# Interface changes in an antibody Fv modelled against a metal-sulfur cluster assembly factor

The site on this Bacteroidota metal-sulfur cluster assembly factor poses a mixed chemical problem. It is built mostly from loops, in which aromatic rings and prolines lie among hydroxyl groups, charged side chains and exposed backbone. A binder has to cover the nonpolar surface while leaving the polar groups with partners or access to water.

Target sequence: MNIKTNSNEKCNYALQDLYHVDDPEIGLNIVDLGLLYEMYFDEVDNKLMCIMTLTTQFCPMGDAITTDTRASLAKSFPDWEVTVNLTFDPAWNFSMISPEGRTFLGR

Starting antibody Fv: VH: QVQLQESGPGLVKPSETLSLTCTVSGGLEKYLVLYWSWIRQHPGKGLEWIGYIFNSGRTSYNPSLKSRVTISVDTSKNQFSLKLSSVTAADTAVYYCAGLLEELSDDYSTIEDVWGQGTTVTVSS VL: DIQMTQSPSSLSASVGDRVTITCRASQSISFWLNWYQQKPGKAPKLLIYAASNLYSGVPSRFSGSGSGTDFTLTISSLQPEDFATYYCQQHKTGPLAFGQGTKVEIK

Modelled complex:
């Protein structure tokens, strides 16, 4: 699943560290799980908005996952205002997992 | 249609280790297991979370029990277990195993919250 | 640690009554709250997840509302099979916590 963004360069830079942010329930990083839907970069005000999801609204580690995502983005973009918004529209599904992620899960 | 069933001794002596097993059956292959969990309920009281074991193998335990609790999974037997060491009469309860499962589907994801029937454990001399 | 307080601890009501049970968290849990029903001698069953979402197979007379610290479970028209104890449970962060329960008795 491609991440919707206004800057491919900044998005790709952000992904380098985001590959180290795991879903602690599943044990796979959030990039390969396909949890990142959008990244918008406002260079005028140095604001980054990330829209992401979880595999389900039942996830007891959802707060931890969004917190870790924000911390990763803040590390990649120091002095930027980073906002991470959680959405369940569209709902996540298994097709959003990368080929590498499916191999990790034995699927 | 996944089913959970607790098993283990119903009577445990003080200072011993309580050991329970939860056996999982019924079509687990179509699901991603998010976590397995143990919950207990003291006589006439409410529910108390003991802990989770996640698909990643990571565990999370109730801090009041953490020093005495181990939850583990044996995927070859489709089982997960609870060990609670150094038990006292205060550990007398009904013990439930539970799980949260996500259906593997390219169209949309669905969730099953499954519980065992519970097993009574009495700690007594 | 987040404490969950339910009110009332018990109630008696007639078939057809509207029943409201409240749950208060000691600090904000956003929408990370489940409601469970437990009948005597049986395992709990999930009714509501993420504060307001009806779990599959649960009758539409059950509904949940609230966010932050104050949450409500409503049974719009009480039925004889609704005799049970109801628990809220936060799942924002560990340690996970159940409310003490609300026993609903049918007059």
């Amino acid at each position: 699943m491609n991440i919707k963004t206004n800057s491919n360069e900044k998005c790709n830079y952000a992904l380098q560290d985001l590959y180290h942010v795991d879903d602690p329930e599943i044990g796979l990083n959030i990039v390969d799980l396909g949890l990142l839907y959008e990244m918008y970069f406002d260079e005028v005000d140095n604001k980054l908005m990330c829209i992401m999801t979880l595999t389900t609204q039942f996830c007891p580690m959802g707060d931890a996952i969004t917190t870790d995502t924000r911390a990763s983005l803040a590390k990649s973009f120091p002095d930027w205002e980073v906002t991470v918004n959680l959405t369940f529209d569209p709902a996540w599904n298994f097709s959003m997992i990368s080929p590498e992620g499916r191999t990790f899960l034995g699927r | 249609q996944v089913q959970l069933q607790e098993s283990g001794p119903g009577l445990v002596k003080p200072s011993e280790t309580l050991s329970l097993t939860c056996t999982v059956s019924g079509g687990l292959e179509k699901y991603l297991v998010l976590y397995w969990s143990w919950i207990r309920q003291h006589p006439g009281k409410g529910l108390e979370w003991i802990g989770y074991i996640f698909n990643s193998g990571r565990t999370s335990y109730n801090p009041s029990l953490k020093s005495r609790v181990t939850i583990s999974v044996d995927t070859s037997k489709n089982q997960f277990s609870l060990k609670l060491s150094s038990v006292t009469a205060a550990d007398t309860a009904v013990y439930y195993c539970a799980g949260l499962l996500e259906e593997l589907s390219d169209d949309y994801s669905t969730i099953e919250d499954v519980w065992g029937q519970g097993t009574t454990v009495t700690v007594s001399s | 640690d987040i404490q969950m307080t339910q009110s009332p601890s018990s109630l008696s009501a007639s078939v057809g009554d509207r029943v409201t049970i409240t749950c208060r968290a000691s600090q904000s849990i956003s929408f990370w709250l489940n409601w469970y029903q437990q009948k005597p001698g049986k395992a709990p069953k999930l009714l509501i997840y993420a504060a307001s979402n009806l779990y599959s197979g649960v009758p539409s007379r059950f509904s949940g509302s609230g966010s932050g610290t104050d949450f409500t479970l409503t049974i719009s028209s009480l039925q004889p099979e609704d005799f049970a104890t109801y628990y809220c449970q936060q799942h924002k962060t560990g340690p996970l916590a159940f409310g003490q329960g609300t026993k609903v008795e049918i007059k």

All structures and effects on binding are computed, not measured. Residues are numbered sequentially along each chain, without an antibody numbering scheme. Each candidate is made from the running best, initially the starting Fv, and compared with it.

## Heavy-chain N55M/E102N

The N55M/E102N candidate is predicted to associate with the target about as readily as the running best, and is set aside. In CDR-H2, M55 keeps the main-chain hydrogen bond to target E25. In CDR-H3, N102 hydrogen-bonds to the backbone of target T55 but lacks the glutamate's packing against target T55 and W92.

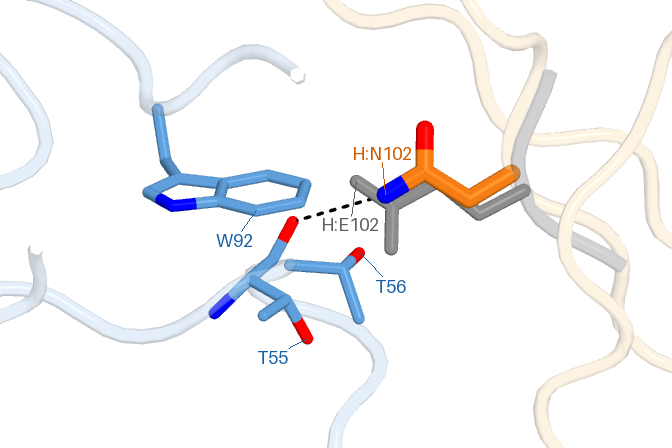
Heavy-chain E102N with target T55, T56 and W92, showing the old side chain in gray, the new one in orange and target residues in blue. These views use one predicted model apiece and draw its polar contacts as dashes; some don't hold up in repeat predictions, and the text doesn't count them.

## Heavy-chain E29T/S56F

E29T/S56F leaves predicted affinity essentially unchanged and is not kept. CDR-H1 position 29 only grazes target R107 with either residue. In CDR-H2, F56 gives up the serine's hydrogen bonds to target P24 and E25 and lies against target I26, G27 and F104, so new packing may offset lost polar contacts.

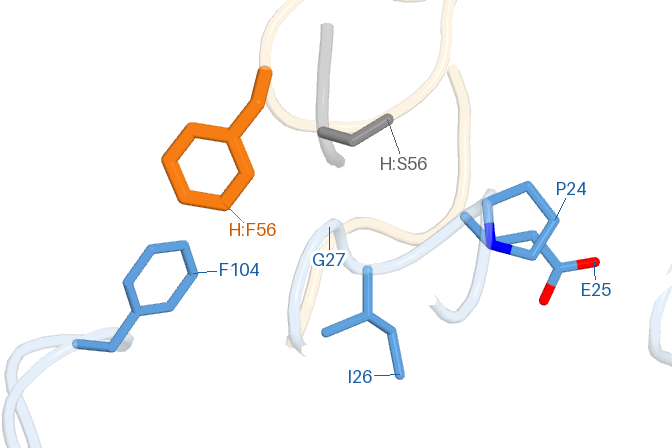
Heavy-chain S56F with target P24, E25, I26, G27 and F104.

## Heavy-chain S56N/Y108R

Computed affinity following S56N/Y108R turns out about the same, so the starting Fv stays. Heavy-chain N56 retains the hydrogen bond to target P24 but not that to E25, while CDR-H3 position 108 remains marginal to target N93. Elsewhere, light-chain N34 meets target F58, and heavy-chain R58 leaves target P24.

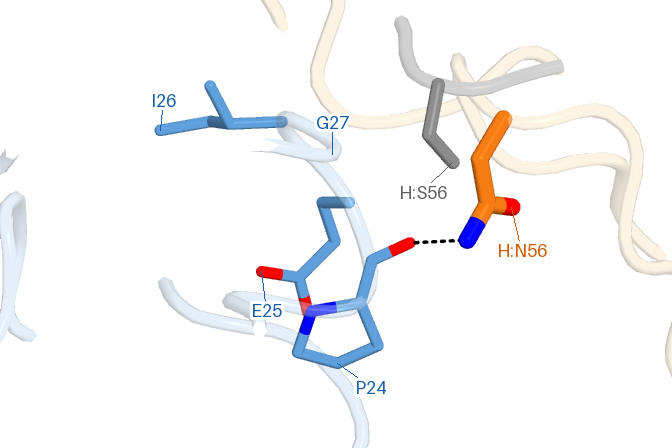
Heavy-chain S56N with target P24, E25, I26 and G27.

## Heavy-chain R58G

Given R58G, the binder is expected to bind much as before, and the change is not adopted. The CDR-H2 arginine rests against target P24, whereas glycine makes no lasting contact. This side chain therefore appears dispensable.

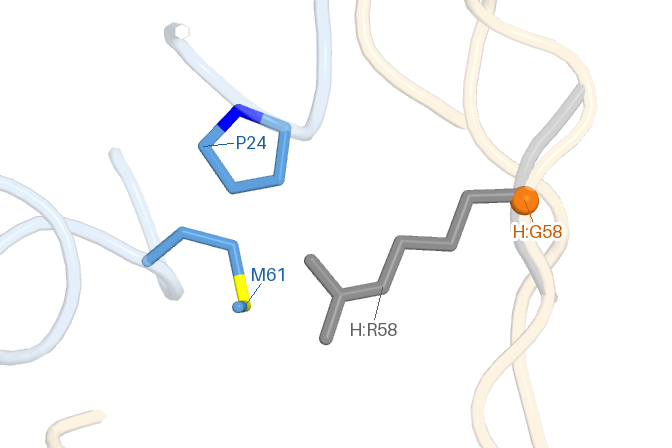
Heavy-chain R58G with target P24 and M61.

## Heavy-chain Y31F/Y35V

With Y31F/Y35V, the binder is predicted to perform like the running best, which stands. In CDR-H1, position 31 loses its backbone hydrogen bond to target R107, while the smaller V35 still reaches target P60. Heavy-chain F54 adds contact with target P24. Neither tyrosine seems essential.

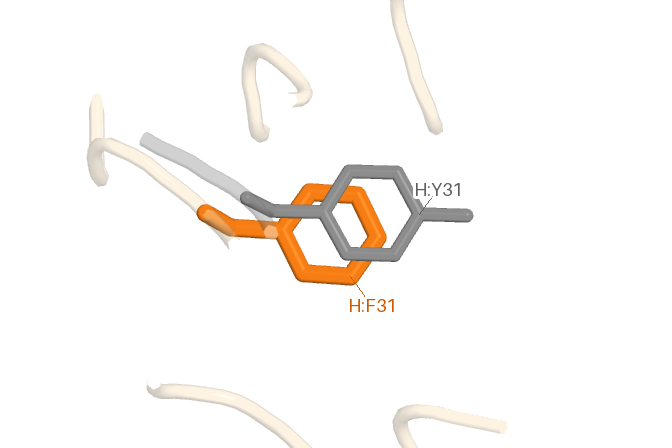
Heavy-chain Y31F, with no target residue near enough to be drawn.

## Heavy-chain L100W/D106R

Grafting L100W/D106R onto the running best greatly loosens its modelled grip, and the pair is discarded. Beforehand, CDR-H3 L100 lies against target F58, and heavy-chain D106 contacts target S95 and forms a salt bridge with target R102. The candidate cannot be placed reliably on the target. Crowding by tryptophan and charge repulsion from arginine are both plausible, but cannot be separated.

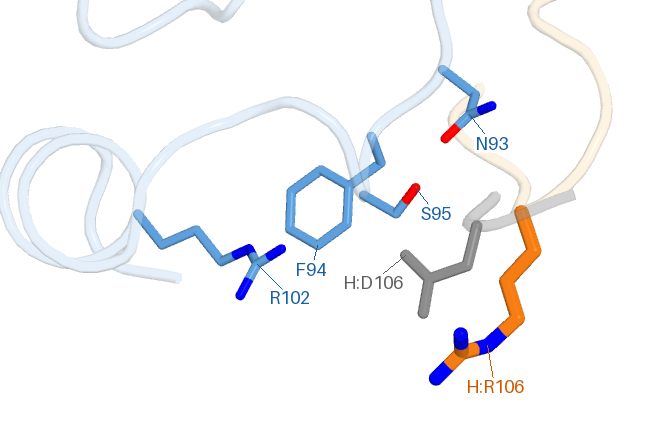
Heavy-chain D106R with target N93, F94, S95 and R102.

## Heavy-chain E102L

The E102L candidate is predicted to associate more readily and becomes the running best. This CDR-H3 leucine gives up the glutamate's hydrogen bond and packing with target T55 but stays against target W92, and light-chain N34 gains contact with target F58. A nonpolar side chain probably suits the tryptophan ring and costs less to remove from water. Losing the charge alone seems insufficient, since the earlier candidate with asparagine here showed no gain.

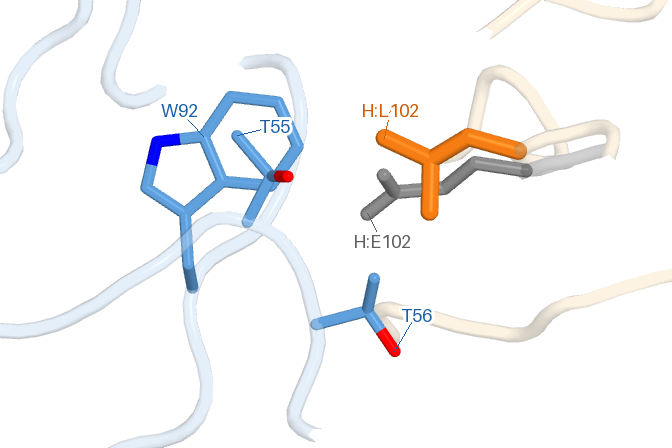
Heavy-chain E102L with target T55, T56 and W92.

## Heavy-chain L104T

L104T keeps predicted affinity about level and is set aside. In CDR-H3, threonine holds the leucine's contact with target F94 but no longer reaches target R107. Heavy-chain L32 now also meets target F94, which may compensate for the shorter side chain.

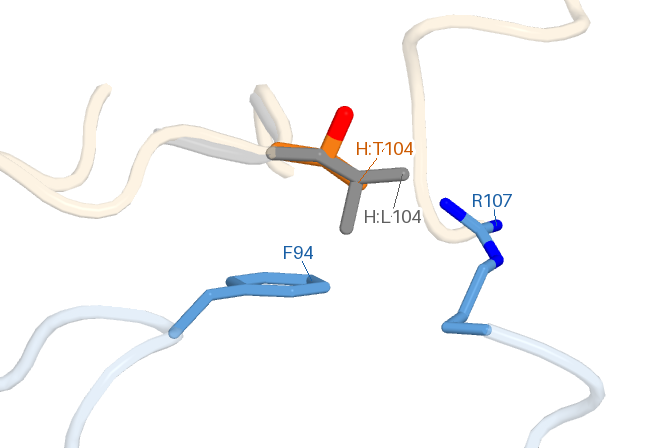
Heavy-chain L104T with target F94 and R107.

## Heavy-chain S105D/Y108T

Modelled affinity after S105D/Y108T proves similar, and neither CDR-H3 change is retained. Heavy-chain D105 preserves the hydrogen bond to target F94, which joins the two backbones and needs no particular side chain. Heavy-chain position 108 again only skims target N93.

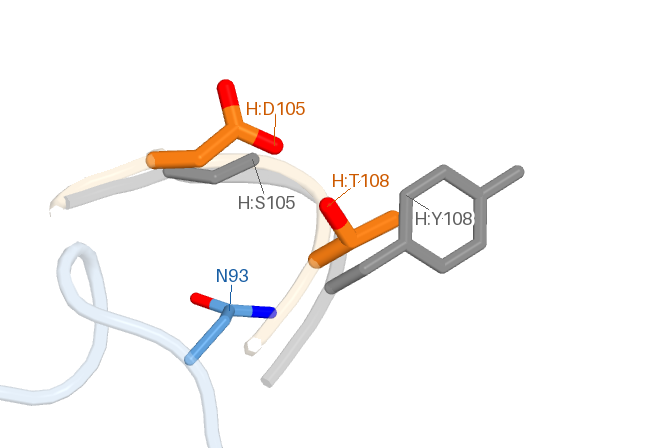
Heavy-chain S105D/Y108T with target N93.

## Heavy-chain S109G/light-chain A50E

If given heavy-chain S109G/light-chain A50E, the binder is expected to bind far worse, so both are dropped. In the running best, CDR-H3 S109 sits against target W92 and CDR-L2 A50 against target Q57. No dependable bound arrangement emerges for the candidate. Glycine may loosen the loop, or glutamate may force bulk and charge into a space suited to alanine.

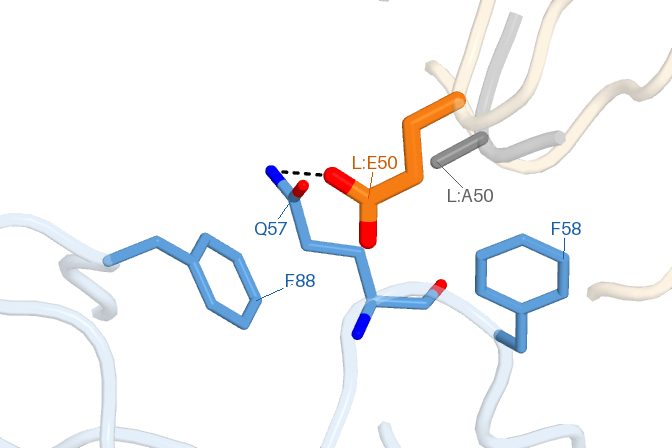
Light-chain A50E with target Q57, F58 and F88.

## Heavy-chain N55R/S105R

The binder with N55R/S105R outperforms the running best in predicted binding, and both changes are carried forward. In CDR-H2, R55 keeps the asparagine's hydrogen bonds to the backbone of target E25 and I26, and adds packing against I26. In CDR-H3, R105 keeps the main-chain bond to target F94. Arginine's long aliphatic stem, or its charge near acidic target E25, may help, but neither change is tested alone.

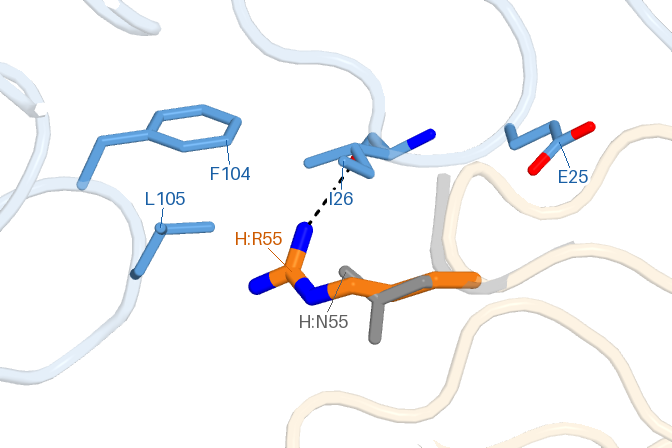
Heavy-chain N55R with target E25, I26, F104 and L105.

## Heavy-chain F54K/D106M

F54K/D106M lowers predicted affinity and is rejected. CDR-H2 F54 spans target E25, P60 and M61, whereas lysine retains only E25. Heavy-chain M106 keeps the contacts with target S95 and adds F94, but cannot form the salt bridge to target R102. Heavy-chain S109 also trades packing against target W92 for a hydrogen bond to its backbone. Lost nonpolar cover, lost charge pairing or both could be responsible.

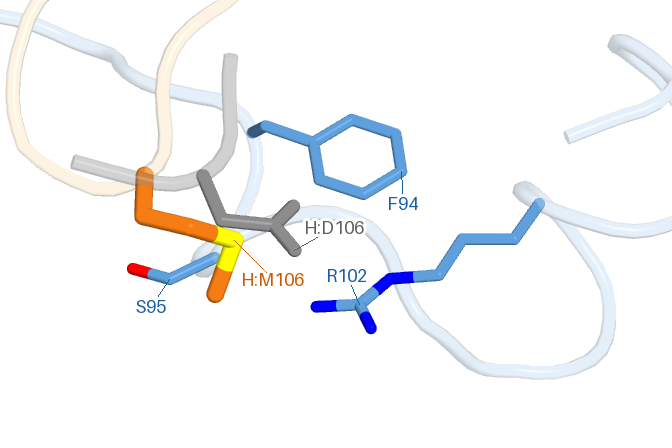
Heavy-chain D106M with target F94, S95 and R102.

## Heavy-chain L102I/light-chain W32Y

Adding heavy-chain L102I/light-chain W32Y leaves the modelled grip about the same, and the running best stands. Heavy-chain I102 contacts target T55 and T56 instead of W92. In CDR-L1, tyrosine merely brushes target L54, C59 and G62, which the tryptophan covers. Heavy-chain L32 gains contact with target L105, and heavy-chain D106 loses its salt bridge, suggesting that this charge pair is not indispensable.

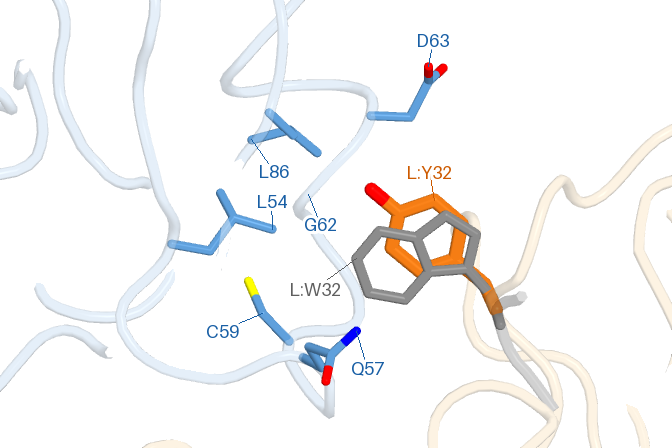
Light-chain W32Y with target L54, Q57, C59, G62, D63 and L86.

## Heavy-chain L34F/D113G

The L34F/D113G candidate is predicted to associate far less readily and is discarded. In CDR-H1, F34 extends the leucine's contact with target I26 to E25 and T56. In CDR-H3, G113 loses the aspartate's faint contact with target F58. These contacts do not explain so large a drop, although a strained fit of the ring or a destabilized CDR-H3 is possible.

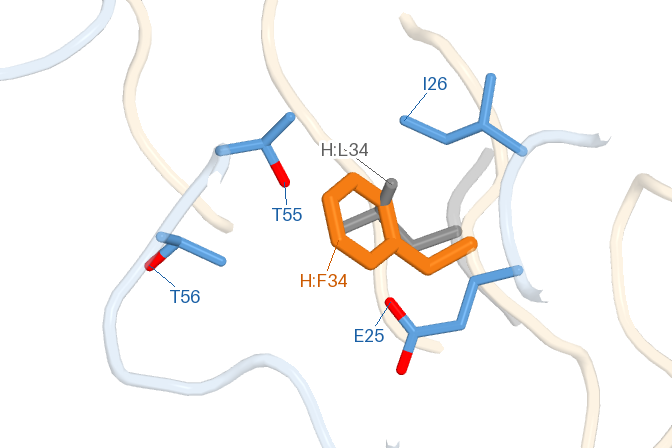
Heavy-chain L34F with target E25, I26, T55 and T56.

## Heavy-chain R55L/S109D

Computed affinity following R55L/S109D turns out lower, so the pair is not kept. Heavy-chain L55 still bonds to target E25 through the main chain and lies against target I26, but loses the hydrogen bond to the I26 backbone. Heavy-chain D109 largely withdraws from target W92, where serine packs. Either loss may matter, as may the shift toward negative charge.

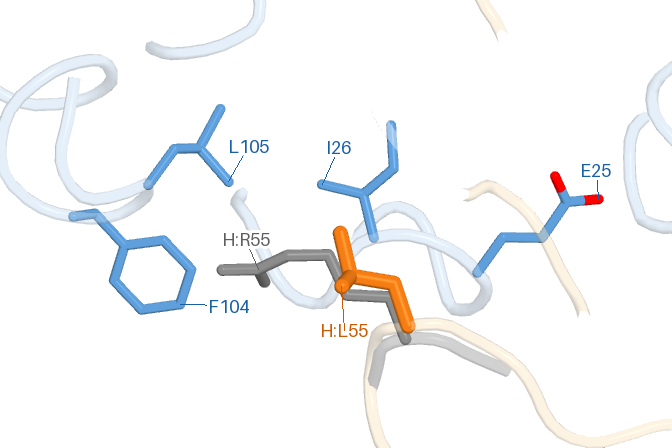
Heavy-chain R55L with target E25, I26, F104 and L105.

## Light-chain W32Y/K92G

Given W32Y/K92G, the binder is expected to bind about as well, and neither change is adopted. Light-chain Y32 again makes only glancing contact around target L54, C59 and G62. CDR-L3 G92 all but loses the lysine's contact with target D63, and light-chain Y49 leaves target Q57. This part of the interface appears to tolerate looser packing.

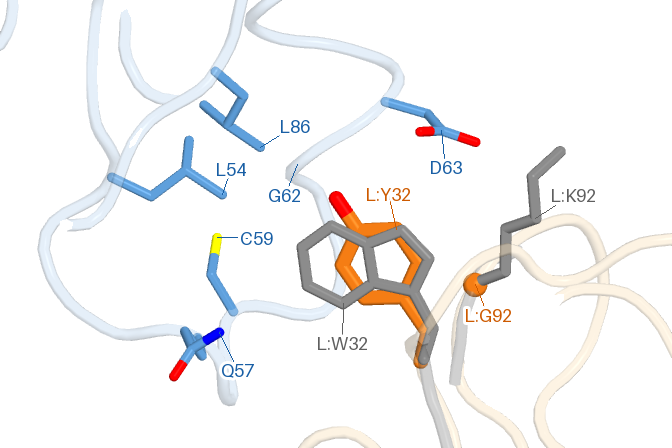
Light-chain W32Y/K92G with target L54, Q57, C59, G62, D63 and L86.

## Heavy-chain L100D

With L100D, the binder falls far below the running best in predicted binding, and the change is rejected. The CDR-H3 aspartate still lies against target F58, as leucine does, and light-chain W32 gains contact with target Q57. The likely problem is chemical: a carboxylate beside a phenyl ring sheds water without gaining a polar partner.

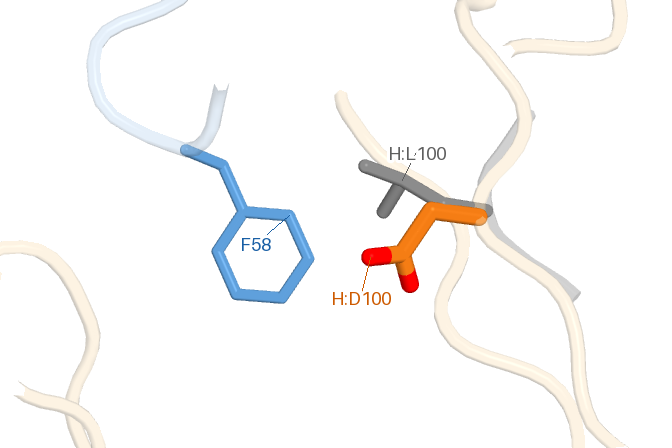
Heavy-chain L100D with target F58.

## Heavy-chain L104T/I111T

Grafting L104T/I111T onto the running best improves its modelled grip, and both CDR-H3 changes are kept. Heavy-chain T111 preserves the isoleucine's packing against target T56 and F58 while adding a hydrogen bond to T56. Heavy-chain T104 again keeps target F94 and releases R107. Light-chain Y55 gains contact with target F58 as light-chain N34 loses it. Because L104T alone was neutral in an earlier background, I111T is the likelier source of the gain.

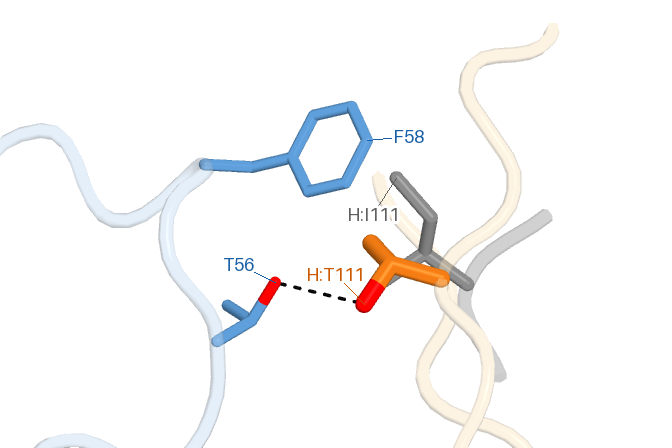
Heavy-chain I111T with target T56 and F58.

## The final design

The overall best design carries heavy-chain N55R/E102L/L104T/S105R/I111T and the original light chain. It is predicted to bind far better than the starting Fv, with moderate confidence in the modelled interface.

Final sequence: VH: QVQLQESGPGLVKPSETLSLTCTVSGGLEKYLVLYWSWIRQHPGKGLEWIGYIFRSGRTSYNPSLKSRVTISVDTSKNQFSLKLSSVTAADTAVYYCAGLLLETRDDYSTTEDVWGQGTTVTVSS VL: DIQMTQSPSSLSASVGDRVTITCRASQSISFWLNWYQQKPGKAPKLLIYAASNLYSGVPSRFSGSGSGTDFTLTISSLQPEDFATYYCQQHKTGPLAFGQGTKVEIK

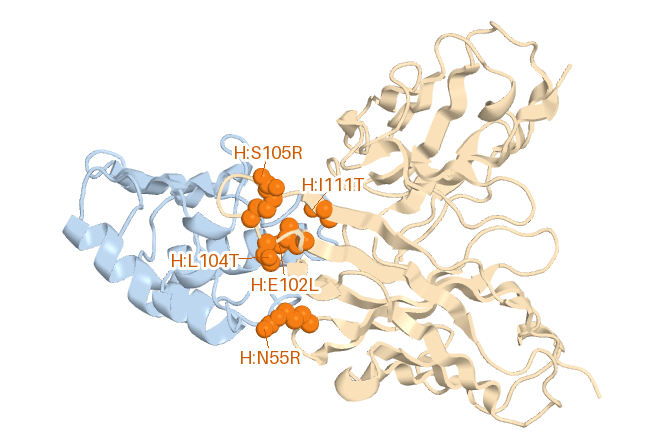
The whole final complex, with the target in pale blue, the binder in pale orange and side chains that differ from the start as orange spheres.

## What this target wants from a binder

The predictions favor an uncharged, largely nonpolar enclosure for target F58, supplied by heavy-chain L100 and T111 and light-chain L46, Y49, Y55 and H91. Leucine is the best residue tried at heavy-chain 100, while threonine at heavy-chain 111 seems useful because it both packs and hydrogen-bonds. Beside target W92 and T55, they favor an aliphatic residue at heavy-chain 102.

Along target P24 to I26, the favored design pairs CDR-H2 with the target backbone and has arginine at heavy-chain 55, although its benefit is seen only together with heavy-chain R105. Retaining heavy-chain F54 over target P60 and M61, and heavy-chain S109 against target W92, is prudent. Heavy-chain 56, 58 and 108 and light-chain 32 and 92 appear more permissive.

The clearest thing to avoid is aspartate at heavy-chain 100, against target F58. Predicted binding also falls sharply with heavy-chain L100W/D106R, heavy-chain L34F/D113G and heavy-chain S109G/light-chain A50E, and less steeply with heavy-chain F54K/D106M and R55L/S109D. These pairs do not single out a residue, but they suggest caution with added bulk or charge at closely packed positions, and with glycine in CDR-H3.